Substitutions in a nanobody modelled against a DprA-like DNA processing chain A

The target was the DprA-like DNA processing chain A from an unclassified member of the Caudoviricetes, and the sequence used may be a single domain of it.

Target: MTAQLAETPVGFDLNQPFYRVIVTGSRDWLEAPSVWRPLDALLQHYGRIAVVHGLCPDGADAHAETWLQRNAGPRVRPGRFPADWPRYKGRAGFIRNGVMVRSGADLVLAFANPCSRRRPWCPPGKHPSHGTADCVAQAREAGIPIKFSPEGMSW

Starting nanobody, numbered sequentially from its first residue: QVQLVESGGGSVQAGGSLRLSCAASGSTSRIYVMGWFRQAPGKEREGVAALRTGDRITYYANSVKGRFTVSLDNAKNTVYLQMNSLKPEDTALYYCAAKTTGGTRVSEERYYSYWGQGTQVTVSA

Every structure and every outcome described here was computed by a model, and none was measured in an experiment.

The first candidate carried p.Ile57Lys/p.Gly103Ser. In the starting design, which served as the first baseline, binder Ile57 in CDR2 lay against target Phe12, while binder Gly103 in CDR3 sat at the edge of contact with target Ala105, Asp106 and Ile144. The pair, when compared with the baseline, was predicted to produce looser binding, and the baseline stayed in place. Neither new side chain was placed reliably enough for its contacts to be read. A charged lysine is probably a poorer partner than isoleucine for the aromatic ring of Phe12, but the two substitutions were not separated.

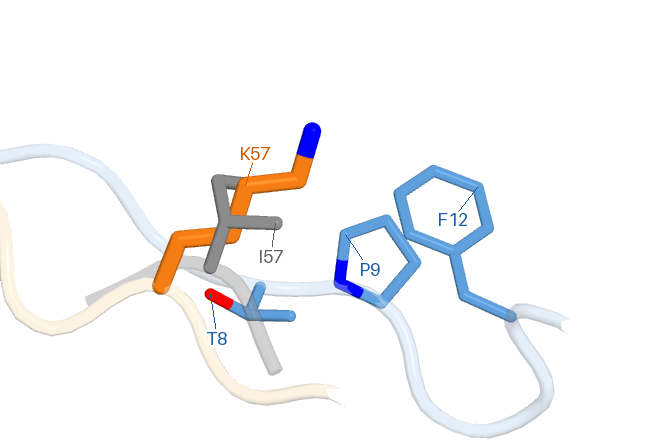
Close-up of p.Ile57Lys, with the old side chain in gray, the new one in orange and target residues Thr8, Pro9 and Phe12 in blue. Dashes in these pictures mark polar contacts in a single prediction; the discussion ignores those that don't recur across predictions.

The second candidate, p.Gly103Tyr/p.Arg105Asn, changed two CDR3 residues of the same starting design. Gly103 lay near target Ala105, Asp106 and Ile144, and binder Arg105 came only marginally close to target Asp106. The grip of this variant on the target was predicted to loosen, so the baseline was again retained. The new residues were modelled too uncertainly to show what they touched. Losing a positive charge near Asp106 may have been unhelpful, though the bulk added at position 103 could equally have mattered.

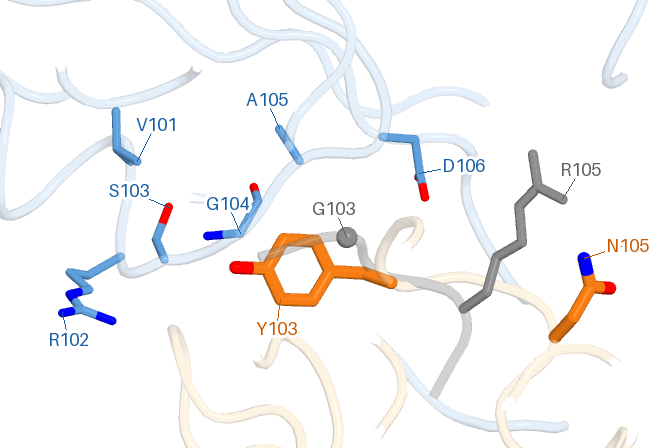
Close-up of p.Gly103Tyr/p.Arg105Asn, with target residues Val101, Arg102, Ser103, Gly104, Ala105 and Asp106 drawn.

The next candidate combined p.Arg52Phe/p.Ser107Ala. Binder Arg52, in CDR2, touched target Ser103 and hydrogen-bonded to its backbone, but it also sat close to target Arg20, which carries the same charge. Binder Ser107, in CDR3, lay against target Leu14 and hydrogen-bonded to target Asn15. Introducing the pair into the binder was predicted to increase its affinity for the target by a large margin, and this design became the baseline. Phe52 now rested on target Ser103 and Gly104, while Ala107 kept Leu14 and gave up the hydrogen bond to Asn15. Binder Thr104 no longer lay against target Gly104. Removing the like charge near Arg20 probably helped, but how much each substitution contributed could not be told from this candidate.

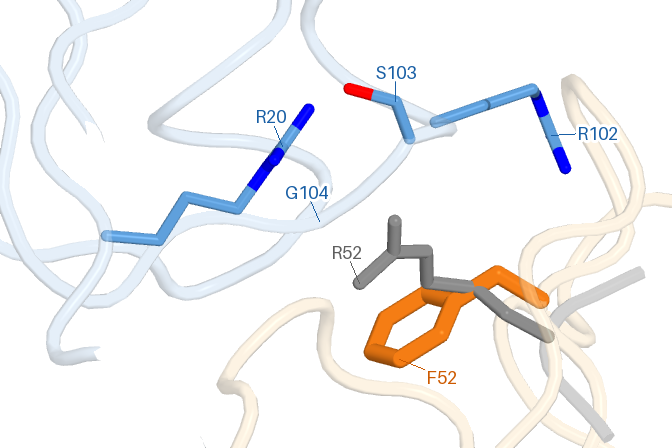
Close-up of p.Arg52Phe, with target residues Arg20, Arg102, Ser103 and Gly104 drawn.

A single substitution, p.Thr104Ile, was then made in CDR3. In the baseline, binder Thr104 lay against target Arg20 and Asp106, and it hydrogen-bonded to Asp106 through both its backbone and its side chain. For the p.Thr104Ile variant, the predicted strength of binding shrank greatly, and the substitution was not carried forward. Ile104 kept the backbone hydrogen bond and gained contacts with target Pro17, Phe18 and Tyr19, but the side-chain hydrogen bond was gone. Elsewhere, binder Asp55 formed a salt bridge with Arg20, whereas binder Ile31 and Gly102 lost backbone hydrogen bonds to target Arg102 and Ala142. The likely reason is that isoleucine has no polar group with which to satisfy Asp106.

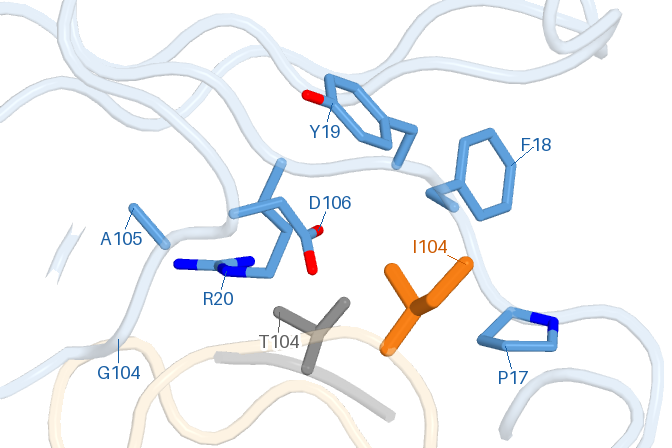
Close-up of p.Thr104Ile, with target residues Pro17, Phe18, Tyr19, Arg20, Gly104, Ala105 and Asp106 drawn.

The candidate p.Tyr59Asp altered CDR2, where binder Tyr59 lay against target Phe12 and Leu14. Following this substitution, the binder was predicted to bind the target far more weakly, and the baseline was unchanged. Asp59 still touched Phe12 and hydrogen-bonded to its backbone, but it lost Leu14 and came close to target Asp13, which is also negative. Binder Lys65 gained a salt bridge with Asp13, while the backbone hydrogen bonds from binder Thr58 and Tyr60 to Phe12 disappeared. A small acidic side chain in place of a large aromatic one probably suited this greasy, partly acidic surface badly.

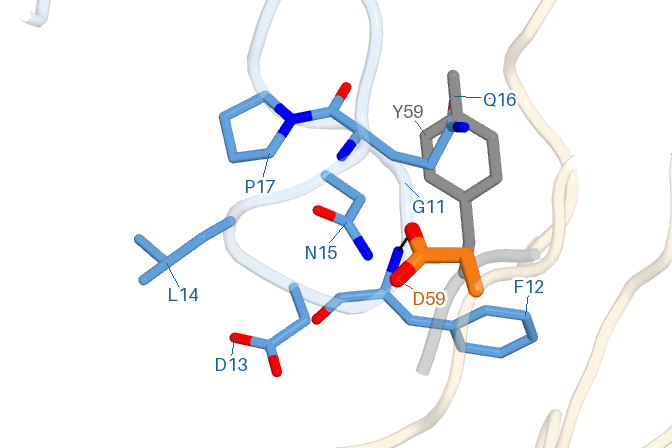
Close-up of p.Tyr59Asp, with target residues Gly11, Phe12, Asp13, Leu14, Asn15, Gln16 and Pro17 drawn.

Position 103 was revisited with p.Gly103Asn alone. In the baseline, this CDR3 glycine made only marginal contact with target Ala105 and Asp106. The upshot for the p.Gly103Asn variant was that it was predicted to bind the target better, and it became the new baseline. Asn103 remained at the edge of the same two residues, so the listed contacts do not explain the gain.

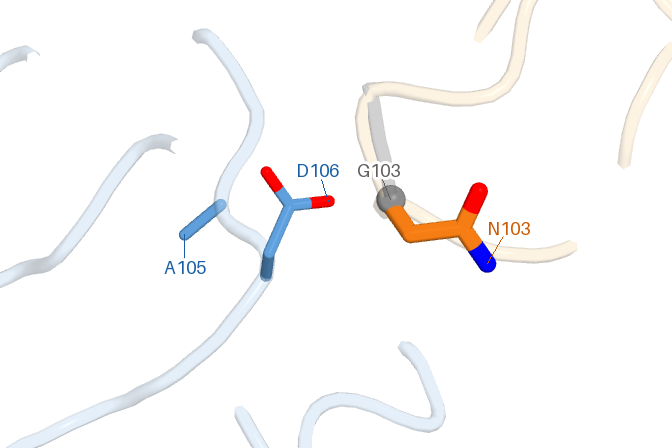
Close-up of p.Gly103Asn, with target residues Ala105 and Asp106 drawn.

The next candidate joined p.Ile57Thr/p.Thr104Asn. Binder Ile57 lay against target Phe12 and Ser103, and Thr104 held Arg20 and Asp106 as before, with both of its hydrogen bonds to Asp106. This pair, compared with the baseline, was predicted to produce looser binding, and it was set aside. Thr57 kept Phe12 but lost Ser103. Asn104 kept Arg20 and the backbone hydrogen bond to Asp106, but its side chain now hydrogen-bonded to the backbone of target Phe18 instead of to Asp106. Binder Asp55 also lost its contact with target Phe81. The missing side-chain bond to Asp106 may have contributed, as may the smaller, more polar residue at 57.

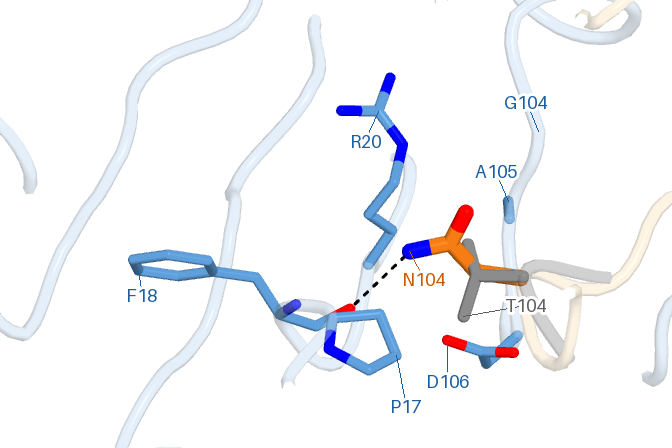
Close-up of p.Thr104Asn, with target residues Pro17, Phe18, Arg20, Gly104, Ala105 and Asp106 drawn.

With p.Phe52Ile, position 52 was tested by itself. Binder Phe52 lay against target Arg102, Ser103 and Gly104. The grip of the p.Phe52Ile variant on the target was predicted to loosen severely, and phenylalanine was kept. Ile52 touched only Ser103. Thr104 gained contact with Gly104, but the backbone hydrogen bond from binder Ser29 to Arg102 was lost, as were the contacts of Asp55 with Phe81 and of Tyr59 with target Pro17. Isoleucine is smaller and lacks an aromatic ring, which probably left this patch less well covered.

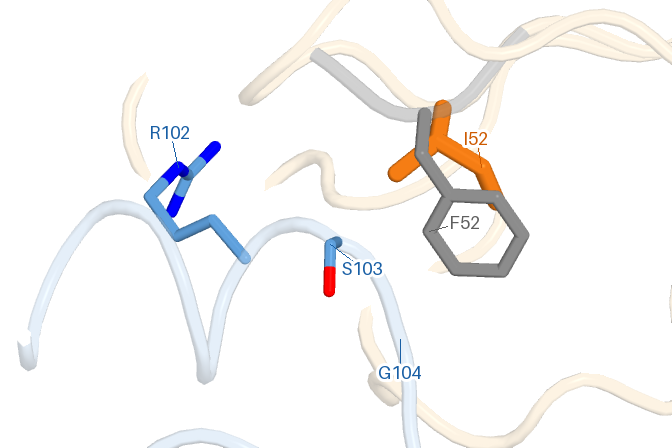
Close-up of p.Phe52Ile, with target residues Arg102, Ser103 and Gly104 drawn.

The candidate p.Tyr111Glu changed a residue late in CDR3 that had no steady contact with the target. Introducing it into the binder was predicted to increase its affinity for the target, and the design was adopted as the baseline. Glu111 made no steady contact either. The benefit therefore cannot be traced to a direct interaction, and the model offered no clear reason for it.

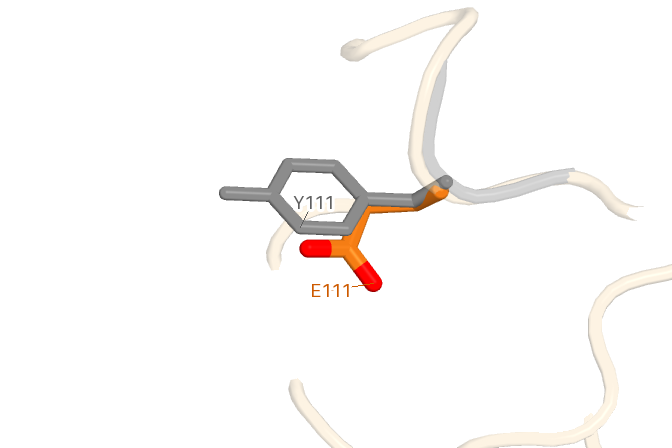
Close-up of p.Tyr111Glu, where no target residue lies close enough to be drawn.

CDR1 and CDR3 were changed together in p.Arg30Tyr/p.Thr104Ala. Binder Arg30 lay against target Glu141, formed a salt bridge with it and hydrogen-bonded to its backbone. Thr104 again held Arg20 and Asp106. For this variant, the predicted strength of binding shrank greatly, and neither substitution was kept. Tyr30 only grazed Glu141, and Ala104 retained nothing but the backbone hydrogen bond to Asp106, although Asp55 gained a salt bridge with Arg20. Both positions lost polar contacts, so the decline could not be assigned to one of them.

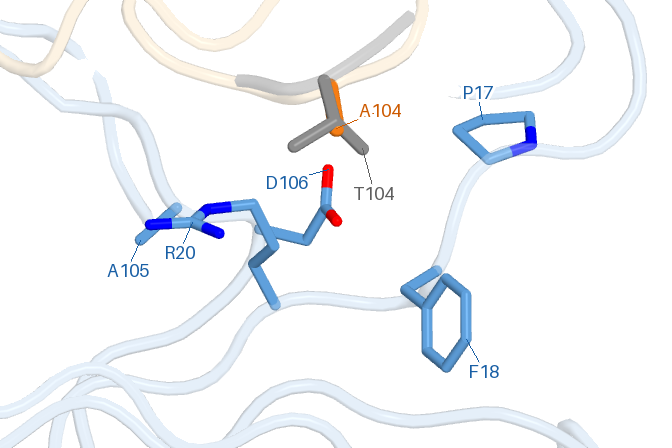
Close-up of p.Thr104Ala, with target residues Pro17, Phe18, Arg20, Ala105 and Asp106 drawn.

The candidate p.Arg30His then examined position 30 alone, starting from the same arginine and its contacts with Glu141. Following p.Arg30His, the binder was predicted to bind the target about as strongly as before, and the baseline retained its arginine. His30 still lay against Glu141 and hydrogen-bonded to it, without the salt bridge, and Ile57 regained contact with Ser103. A polar side chain that still reached Glu141 was apparently sufficient.

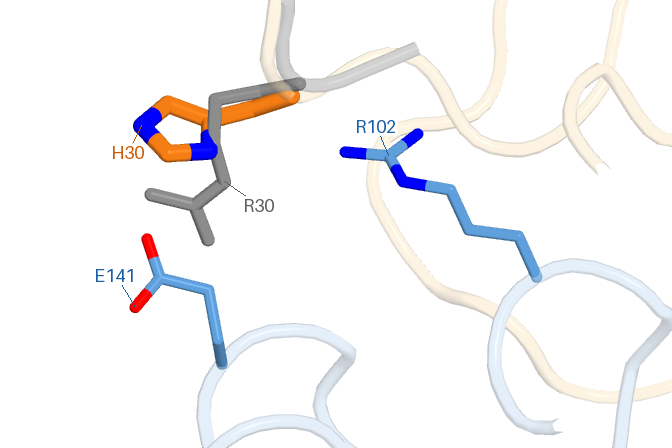
Close-up of p.Arg30His, with target residues Arg102 and Glu141 drawn.

In p.Phe52Tyr, the aromatic ring that lay against target Arg102, Ser103 and Gly104 was kept and a hydroxyl group was added. The result for this variant was that it was predicted to bind the target worse, and the baseline stood. Tyr52 kept Ser103 and Gly104 but lost Arg102, while binder Val106 moved into firmer contact with Leu14. The added hydroxyl formed no hydrogen bond with the target, so its polarity may have carried a cost without a return.

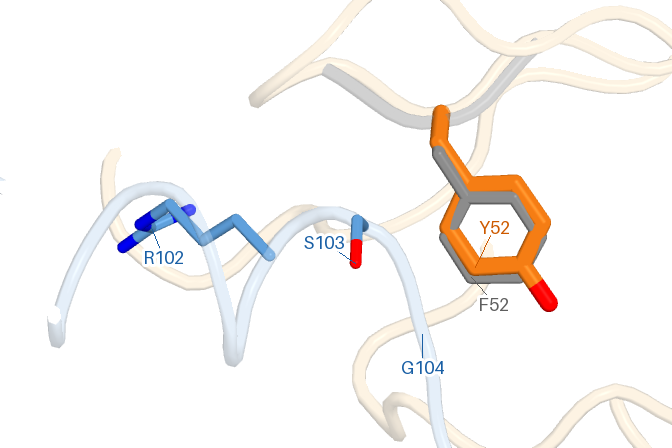
Close-up of p.Phe52Tyr, with target residues Arg102, Ser103 and Gly104 drawn.

The candidate p.Ala50Tyr enlarged a small CDR2 residue that only just reached target Leu14. This substitution, compared with the baseline, was predicted to produce looser binding, and alanine was retained. Tyr50 did lie against Leu14, but Tyr59 lost that same residue, Ile57 lost Phe12, and the backbone hydrogen bonding between Thr58 and Phe12 was broken. The bulky ring probably displaced neighbours that had been serving this surface well.

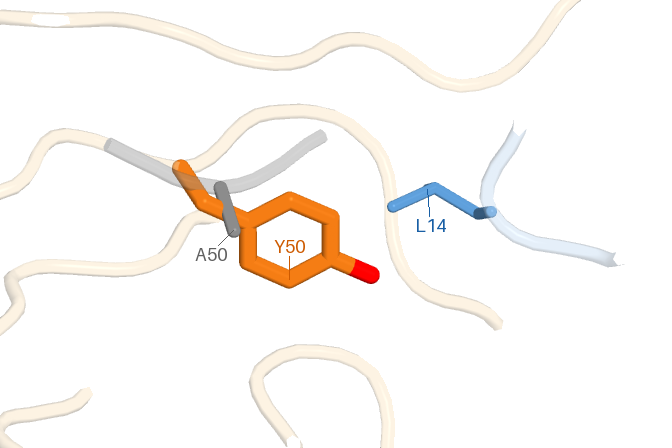
Close-up of p.Ala50Tyr, with target residue Leu14 drawn.

With p.Val106Arg, a CDR3 valine at the margin of target Leu14 was replaced by a long, charged residue. The grip of this variant on the target was predicted to loosen greatly, and the baseline remained. The modelled binder shifted on the target. Arg106 came only slightly near Pro17, Phe52 lost Ser103 and Gly104, and Ile57 lost Phe12. A large positive charge was probably hard to accommodate beside the greasy Leu14.

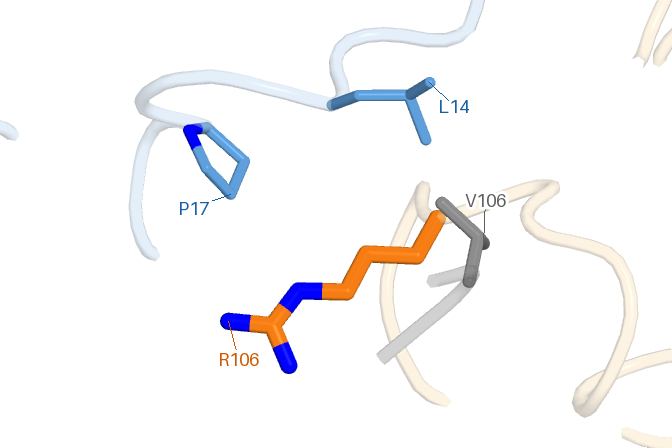
Close-up of p.Val106Arg, with target residues Leu14 and Pro17 drawn.

The same valine, still marginal to Leu14, was next exchanged in p.Val106Leu. Introducing this substitution into the binder was predicted to leave its affinity for the target essentially unchanged, and the baseline was not replaced. Leu106 lay more fully against Leu14, and Thr104 gained Pro17, but Tyr59 lost Pro17 and binder Asn62 lost a hydrogen bond to Asp13. These gains and losses may simply have offset one another.

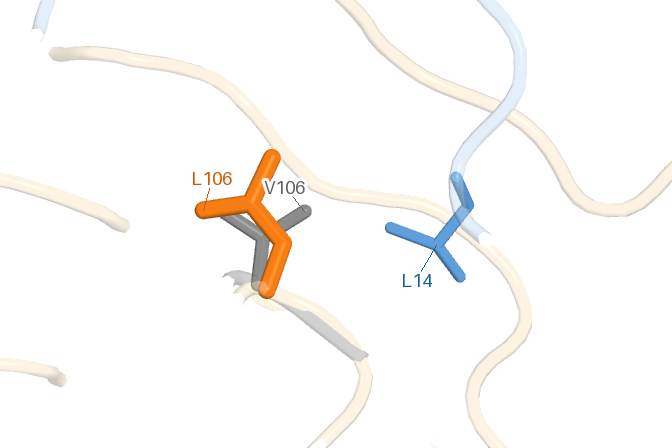
Close-up of p.Val106Leu, with target residue Leu14 drawn.

The best design overall was therefore the one adopted with p.Tyr111Glu. It carried p.Arg52Phe/p.Gly103Asn/p.Ser107Ala/p.Tyr111Glu relative to the start, and it was predicted to bind far better than the starting nanobody.

Final design: QVQLVESGGGSVQAGGSLRLSCAASGSTSRIYVMGWFRQAPGKEREGVAALFTGDRITYYANSVKGRFTVSLDNAKNTVYLQMNSLKPEDTALYYCAAKTTGNTRVAEEREYSYWGQGTQVTVSA

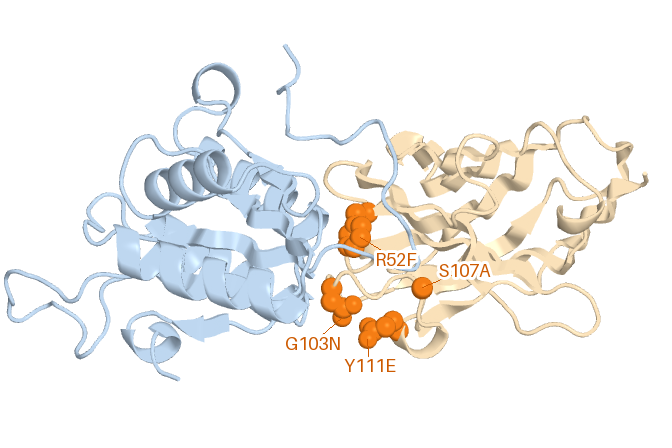
The whole final complex, with the target in pale blue, the binder in pale orange and the side chains that differ from the start shown as orange spheres.

Taken together, the predictions favored a binder that met this target with a few well-matched side chains. At position 52, beside target Arg102, Ser103 and Gly104, they favored phenylalanine: isoleucine and tyrosine were each worse when tried alone, and the original arginine was worse in a design that also differed at position 107. At position 104, they favored threonine, whose side chain hydrogen-bonded to Asp106. Isoleucine alone was far worse, while asparagine and alanine also lost that bond but were tested only alongside other substitutions.

Around target Phe12 and Leu14, the predictions favored a large aromatic residue at 59, a small one at 50 and an uncharged aliphatic one at 106. An acid at 59, added bulk at 50 and a positive charge at 106 were best avoided. Isoleucine at 57 appeared suitable, but its replacements were never tested alone. At position 30, a polar residue able to reach Glu141 was favored, and arginine and histidine served about equally. Asparagine at 103 and glutamate at 111 were also favored, for reasons the contacts do not reveal, and the separate value of alanine at 107 remained unknown.